# Substitutions in a nanobody modelled against an HTH domain-containing protein

The target was an HTH domain-containing protein from Paracoccus.

Target sequence: MPYEPNGPGWKRGATSADAAAKIAPRAETLRQMALDALRAAGEPMTADEIAARLRMDRLSIRPRISELKSAGRVVDSGQRGKTQAGKNAVRWRIAGAGGANHG

Starting nanobody (VHH), numbered sequentially along the chain: QVQLQESGGGLVQAGGSLRLSCAVSGITSRYYIVYWYRQAPGKQRELVAIITGSGSSGYADSAKGRFTISRDNTKNTVYLQMDNLKPEDTAVYYCNARYGRSEYWGQGTQVTVSS

The predicted pose of the binder on its target:
């Protein structure tokens, strides 16, 4: 029975953006993926850092972060990071969790 | 140490069903995301289905209506139920989990659908 015996090739981080684009998760699923990434990281992240962790196109994730912000599900953590292009960006955290800035 | 182990592949007639399992060990959080990919000979690897820690799912067009992804967090196992299988579903199926800063792959399980 023929098969591909070498699974390790998939561990090199080579992401097929075309394969990811052909599965276009609904926005609700993408929002849950972003929230799961933030929960698993335990630290604030930019939208592009979230997309990288998810191995998803950043253009698919950025609008979802905007939607989560508008719904009050994520908030500006006060920390800053960089976009893929090196520009300053908000690092987001899950709203109402352990990220309260009250003093 | 994180390990993913696929099982449930095999030879099946067109129109048949298979249930693939991806047993995840070494992750104690439920907030990891599992991806099922497949790769047929001579083709690029394609994403087939996704399930989040909360159980929200997504499917490729080729899988919609025929495949169902689910997870049992008490067993740390993700399932891919494949119904009404077609010869074009023949591929090695891989599960992939992302947690923290890392991703993890299983070694794959062969699915062969004969006409």
């Amino acid at each position: 029975m023929p098969y591909e015996p070498n699974g390790p090739g998939w561990k090199r981080g080579a992401t097929s953006a075309d394969a990811a684009a052909k599965i276009a998760p609904r926005a609700e699923t993408l929002r849950q993926m972003a929230l799961d990434a933030l929960r698993a990281a335990g630290e604030p992240m930019t939208a592009d850092e979230i997309a990288a962790r998810l191995r998803m196109d950043r253009l698919s994730i950025r609008p979802r972060i905007s939607e989560l912000k508008s719904a009050g599900r994520v908030v500006d953590s006060g920390q800053r990071g960089k976009t893929q292009a090196g520009k300053n960006a908000v690092r987001w955290r899950i709203a109402g969790a352990g990220g309260a800035n009250h003093g | 140490q994180v390990q993913l182990q696929e099982s449930g592949g095999g030879l099946v007639q067109a129109g048949g069903s298979l249930r693939l399992s991806c047993a995840v060990s070494g992750i104690t959080s439920r907030y990891y995301i599992v991806y099922w990919y497949r790769q047929a000979p001579g083709k690029q690897r394609e994403l087939v289905a996704i399930i989040t820690g909360s159980g929200s799912s997504g499917y490729a067009d080729s899988a919609k209506g025929r495949f169902t992804i689910s997870r049992d967090n008490t067993k740390n196992t993700v399932y891919l139920q494949m119904d009404n299988l077609k010869p074009e579903d023949t591929a090695v199926y891989y599960c992939n989990a992302r947690y923290g800063r890392s991703e993890y792959w299983g070694q794959g399980t062969q699915v062969t659908v004969s006409s």

All structures and binding outcomes described here were computational predictions, and none was measured in an assay.

## The CDR3 salt bridge and the face toward target M33

The first variant carried E103W, replacing a CDR3 glutamate that formed a salt bridge with target R55. Predicted binding worsened, and the starting design remained the parent sequence. The variant could not be placed reliably on the target, but tryptophan plausibly cost the charge pairing while adding bulk.

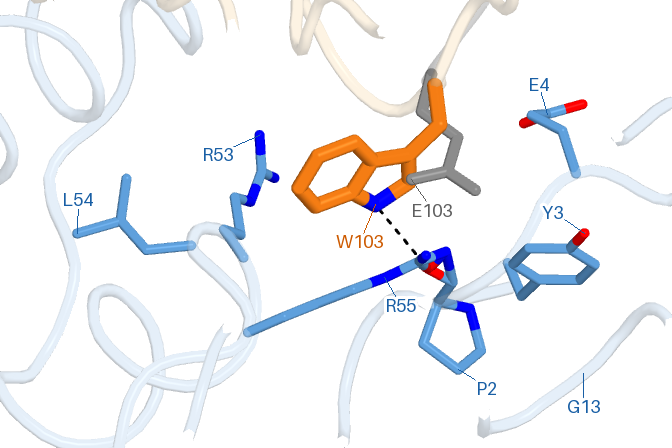
The E103W site near target R53, L54 and R55, with the old side chain in gray, the new in orange and target residues in blue. These views use one predicted model apiece and draw its polar contacts as dashes; the text goes by what most predictions agree on, which may be fewer bonds.

Y31G+Y35R+S54T altered CDR1 and CDR2 together. Binder Y31 had rested against target R39, Y35 had hydrogen-bonded to the backbone of target L54, and S54 to target Q32. Versus the parent sequence, this variant was predicted to be the weaker binder and was dropped. No dependable pose emerged. An arginine near target R53 and R55 may have been repelled, although no substitution was tested separately.

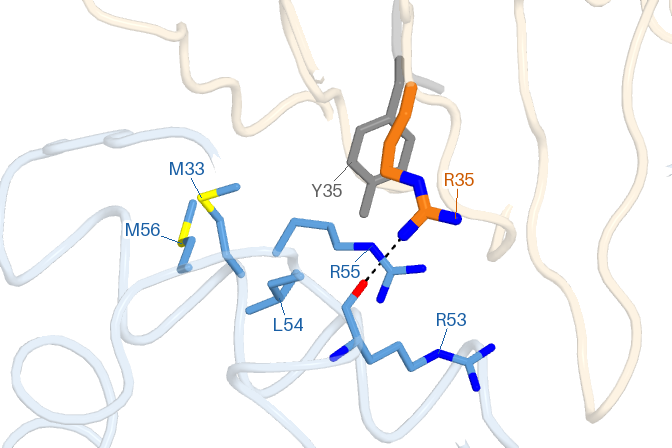
Y35R beside target R53, L54 and R55.

I50K changed a CDR2 isoleucine that lay against target I23 and M33, both in helices. The binder carrying it was predicted to underperform the parent sequence by a wide margin and was discarded. Its position on the target was uncertain. A charged amine would be costly to bury between these nonpolar side chains, which probably explained the loss.

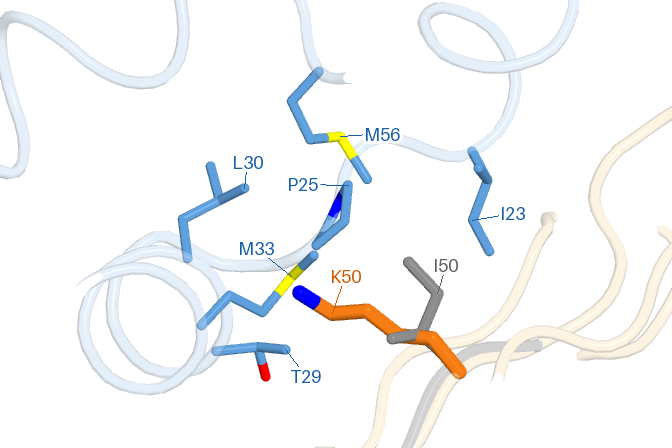
I50K near target I23 and M33, overlaid on the earlier design's pose.

I50V+T52F+G100E revisited that isoleucine and also changed T52, which touched target Q32 and M33, and CDR3 G100, whose backbone hydrogen-bonded to target R53. Modelled binding worsened greatly, so the parent sequence stood. With no trustworthy pose, reduced nonpolar contact at 50, crowding at 52 and the new charge at 100 were all possible causes.

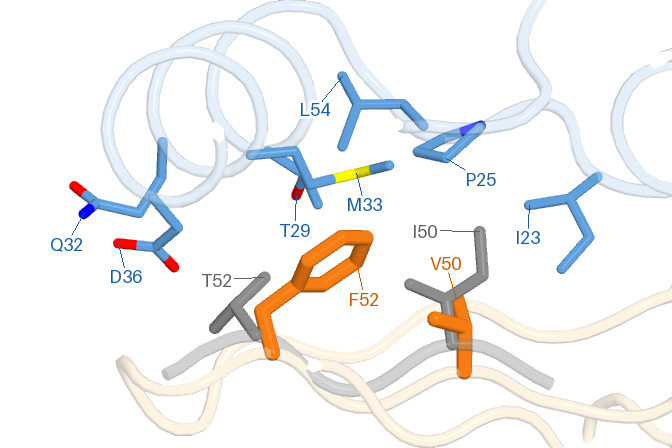
T52F and I50V near target I23, Q32, M33 and D36.

T52S removed a methyl group from the CDR2 threonine that met target Q32 and M33. This variant was predicted to be the stronger binder and became the parent sequence. The serine retained contact with Q32 but no longer reached M33, a change that did not explain the gain.

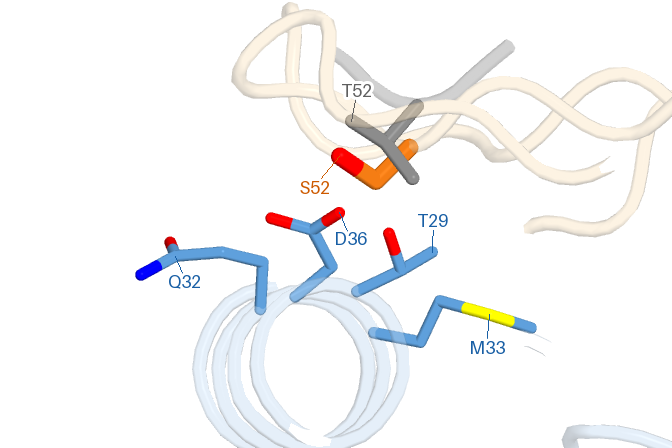
T52S beside target Q32 and M33.

## The target helix around R39 and A40

S52T+S57T+G100R restored the threonine at 52 and made two further substitutions. In the parent sequence, S52 touched target Q32, the S57 backbone hydrogen-bonded to target T29, and G100 only grazed target A40 and R53. The variant outperformed its parent in predicted binding and was carried forward.

In a shifted pose, T52 regained target M33, while T57 merely brushed T29. The R100 side chain hydrogen-bonded to the backbone of target R39 and A40, and its own backbone bonded to the A40 backbone and to R53. Binder Y37 gained a hydrogen bond to target R55, and Y35 lost its bond to L54. Arginine suits the exposed carbonyls at the end of a helix, making R100 a plausible, though not isolated, source of the gain.

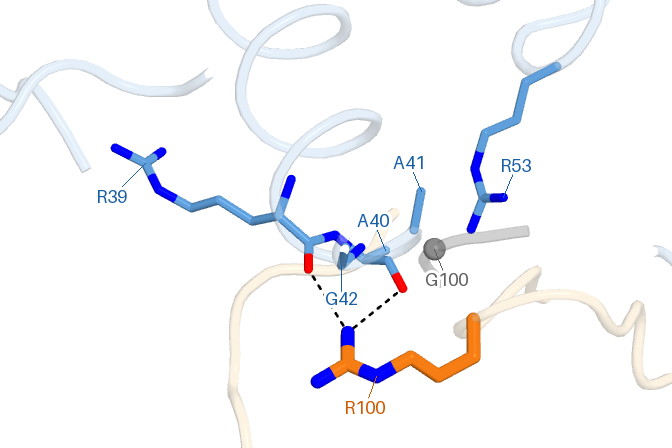
G100R near target R39, A40 and R53, with the old binder overlaid on the new pose.

R100E reversed the charge of the arginine that bonded to target R39, A40 and R53. Computed binding worsened sharply, and the arginine was kept. The pose was unresolved, but a carboxylate cannot donate hydrogen bonds to carbonyls and was probably ill suited to the partial negative charge at the helix end.

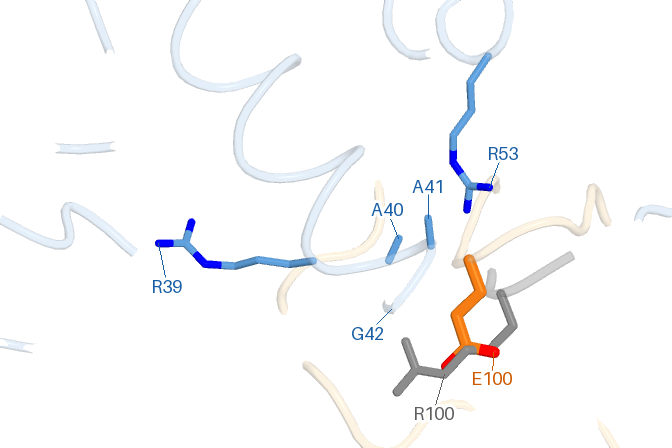
R100E near target R39, A40 and G42, overlaid on the earlier design's pose.

Y31E replaced the CDR1 tyrosine lying against target R39. Versus the parent sequence, this was probably the stronger binder, and it was adopted. E31 still touched R39, without a salt bridge. As the pose moved, binder I33 left target M33 and D36 for A37, A40 and R53, and T52 lost target Q32. Removing the ring may have allowed the nanobody to settle differently.

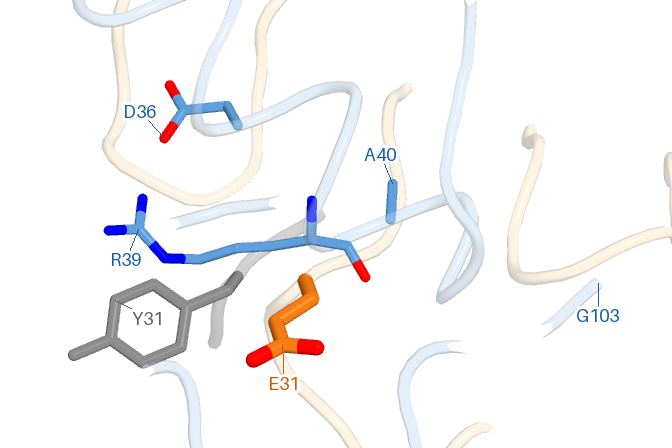
Y31E beside target D36, R39 and A40.

## CDR2 and the target segment from R53 to R55

I50N+Y99R changed the isoleucine, now against target M33 and L54, and a CDR3 tyrosine that skimmed target A40. The variant fell far below the parent sequence in predicted binding and was set aside. N50 hydrogen-bonded to the L54 backbone in place of the nonpolar contacts, and R99 only brushed target A40 and R53. In the altered pose, binder R100 lost its bond to target R39 and its contact with G42. As with I50K, a polar group probably suited position 50 poorly, although R99 may have contributed.

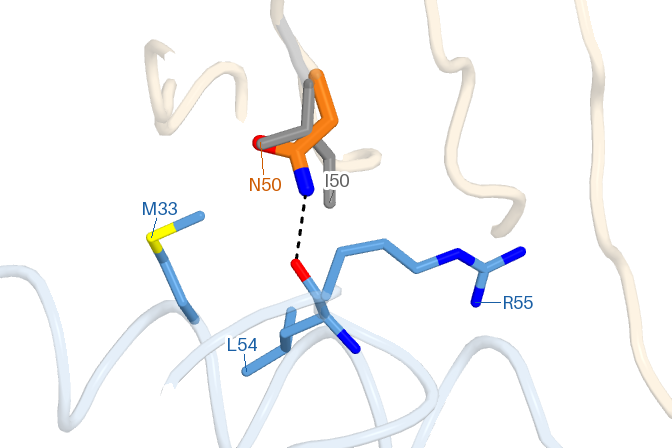
I50N near target M33, L54 and R55, with the old binder overlaid on the new pose.

S54K+G58V altered two CDR2 residues: S54 now hydrogen-bonded to target D36, and G58 lay just within reach of target I23, P25 and M33. Predicted binding worsened, leaving the parent sequence unchanged. K54 touched D36 without the hydrogen bond and sat near the like charge of target R39. V58 met target M33 and M56, but the pose moved, separating binder I50 from target L54 and binder L47 from target R55. Binder R100 also lost its bond to R39. Either repulsion or added bulk could have been responsible.

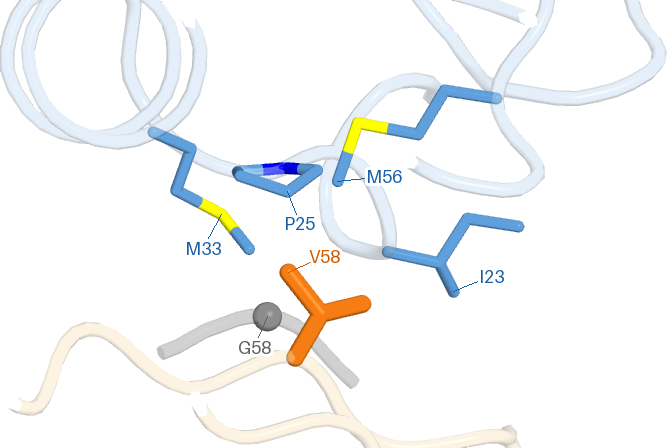
G58V near target I23, P25, M33 and M56.

E103D shortened the acidic side chain paired with target R55. The variant was predicted to bind about as well as the parent sequence, which was retained. Aspartate kept the salt bridge despite a change of pose. Taken with E103W, this suggested that the charge mattered more than the exact length.

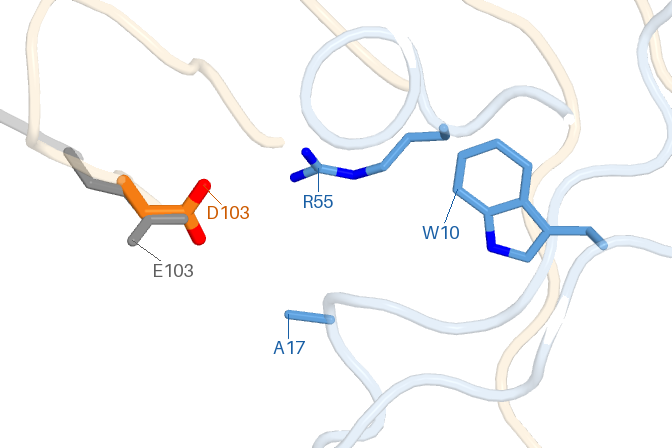
E103D beside target R55.

S56A+R98I changed a CDR2 serine touching target M33 and a CDR3 arginine close to target R53 and R55. The binder carrying both was predicted to outperform the parent sequence and replaced it. In an adjusted pose, A56 kept the M33 contact and I98 lay against R53. Isoleucine probably relieved repulsion among the arginines, and alanine may have suited methionine better than serine did, but their contributions were not separated.

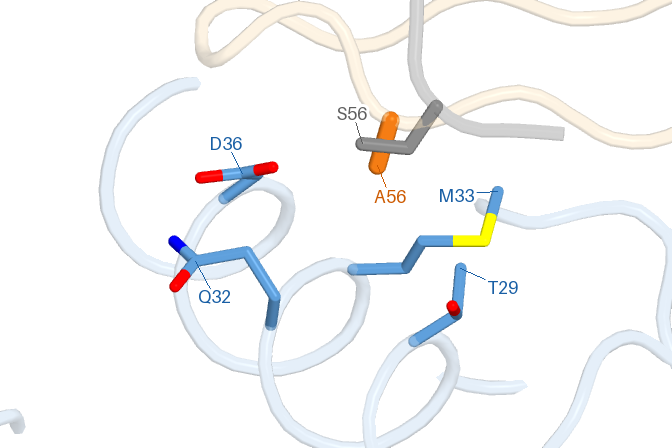
S56A beside target Q32 and M33.

## The CDR loops around the rim of the site

E31N+R100G+E103D changed the residue against target R39, the arginine engaging target R39, A40, G42 and R53, and the partner of target R55. Modelled binding worsened, and the variant was not kept. N31 and D103 preserved their predecessors' contacts, whereas G100 retained only the backbone bonds to A40 and R53. With the pose displaced, binder I33 lost target R53 and L47 gained target I23. Since E103D alone had been neutral, removal of the arginine side chain was a likely cause, although E31N was not excluded.

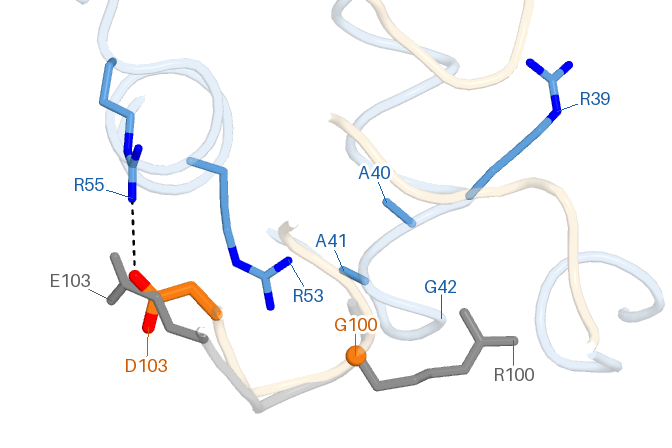
R100G and E103D near target R39, A40, R53 and R55.

E31K+I98L+Y99F altered residues that touched target R39, R53 and, faintly, A40, respectively. This variant was probably about as good a binder as the parent sequence, which stayed in place. K31 and L98 kept the same partners, and F99 sat more closely against A40. The pose changed, costing binder I33 its contact with R53 and R100 its side-chain bonds to R39 and A40. Those bonds were apparently dispensable here, or their loss was offset.

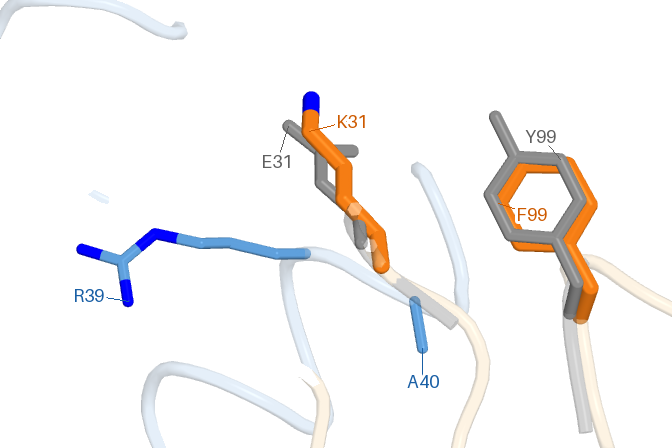
E31K and Y99F beside target R39 and A40.

E31R reversed the charge next to target R39 on its own. It roughly matched the parent sequence in predicted binding, and glutamate was retained. R31 still touched R39, while in the new pose binder Y99 gained contact with target A40 and R100 again lost its side-chain bonds. The tolerance of either charge argued against attraction to R39 as the reason for the earlier Y31E gain.

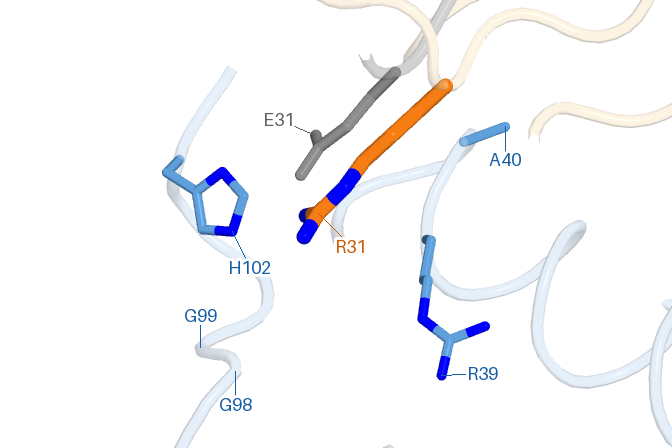
E31R beside target R39 and A40.

T57S returned to serine a CDR2 residue in marginal contact with target P25, T29 and M33. Computed binding held, and the parent sequence was unchanged. Serine was equally peripheral. With a shift in pose, the backbone of binder S54 gained a bond to target D36 and binder I33 lost target R53. The threonine methyl group thus seemed to contribute little.

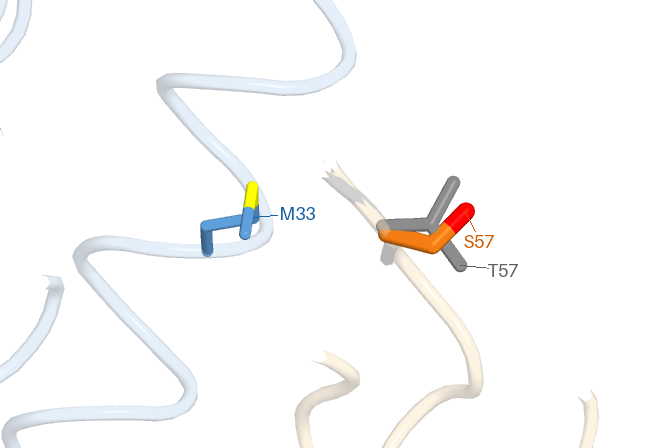
T57S near target M33, with the old binder overlaid on the new pose.

I98L+Y99F repeated the CDR3 substitutions beside target R53 and A40, this time leaving E31 intact. The variant was predicted to be about an equally good binder and was not adopted. L98 lay against R53 and F99 only skimmed A40, while binder I33 lost R53 as the pose moved. Either aliphatic residue appeared adequate at 98, and the hydroxyl at 99 seemed unnecessary.

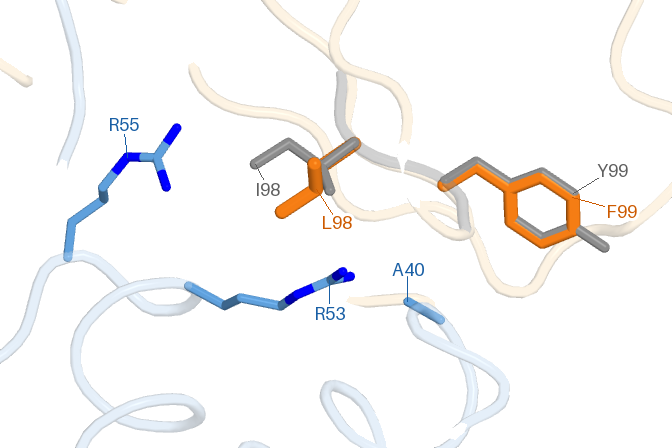
I98L and Y99F near target A40, R53 and R55, with the old binder overlaid on the new pose.

Y59S removed a CDR2 ring that scarcely reached target I23. Its predicted binding was on a par with that of the parent sequence, which was kept. The pose shifted and S59 made only glancing contact with target K22 and I23, consistent with a position at the margin of the interface.

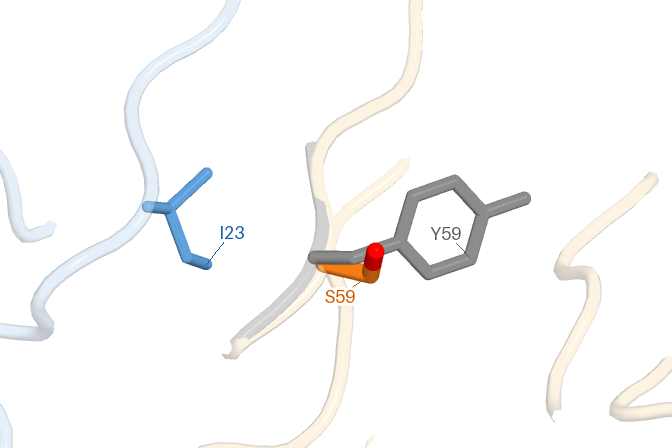
Y59S near target I23, with the old binder overlaid on the new pose.

E31D+A56H+R100D changed the residues against target R39 and M33, together with the arginine at the helix end. Predicted binding worsened greatly, and the variant was discarded. D31 still met R39, and H56 spread across target T29, Q32 and M33. Of the contacts at 100, aspartate kept only the backbone bond to target A40. In the altered pose, binder S54 lost target Q32, while Y99 and R101 pressed closer to target A40 and E43. The result echoed R100E and pointed to the acid at 100, although the other substitutions may have added to the loss.

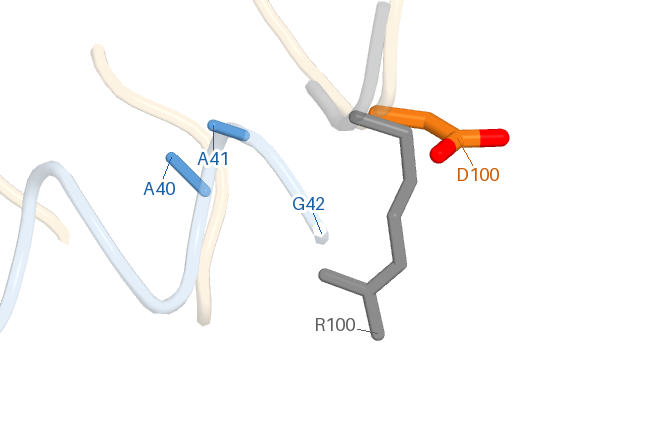
R100D near target A40, A41 and G42, with the old binder overlaid on the new pose.

## The interface as a whole

The best design differed from the start by Y31E+S56A+S57T+R98I+G100R. It was predicted to bind far better than the starting nanobody, and its interface was modelled with confidence.

Final sequence: QVQLQESGGGLVQAGGSLRLSCAVSGITSREYIVYWYRQAPGKQRELVAIITGSGATGYADSAKGRFTISRDNTKNTVYLQMDNLKPEDTAVYYCNAIYRRSEYWGQGTQVTVSS

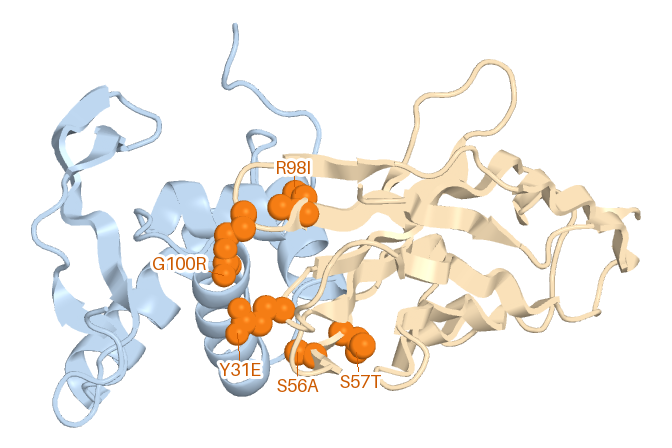
The final complex, with the target in pale blue, the binder in pale orange and side chains that differ from the start as orange spheres.

The predictions favored a nonpolar center, with binder I50 against target M33 and L54, A56 against M33, and I33 against A37, A40 and R53. Beside it, the small hydroxyl side chains of binder T52 and S54 hydrogen-bonded to target D36. In CDR3, they favored arginine at 100, facing the helix end at target R39 and A40, and an aliphatic residue at 98 beside target R53. Binder R101 paired with target E43, and either acid at 103 paired with target R55, which was also met by binder Y35, Y37 and L47. Position 31 accepted either charge, with glutamate preferred to tyrosine, and positions 57 and 59 tolerated serine.

The predictions most clearly disfavored an acid at 100, lysine at 50 and tryptophan in place of the acid at 103. On the weaker evidence of combined substitutions, they also argued against asparagine at 50, glycine at 100, bulky residues at 52, 56 or 58, and positive charges at 35, 54 or 98, close to the target's own arginines.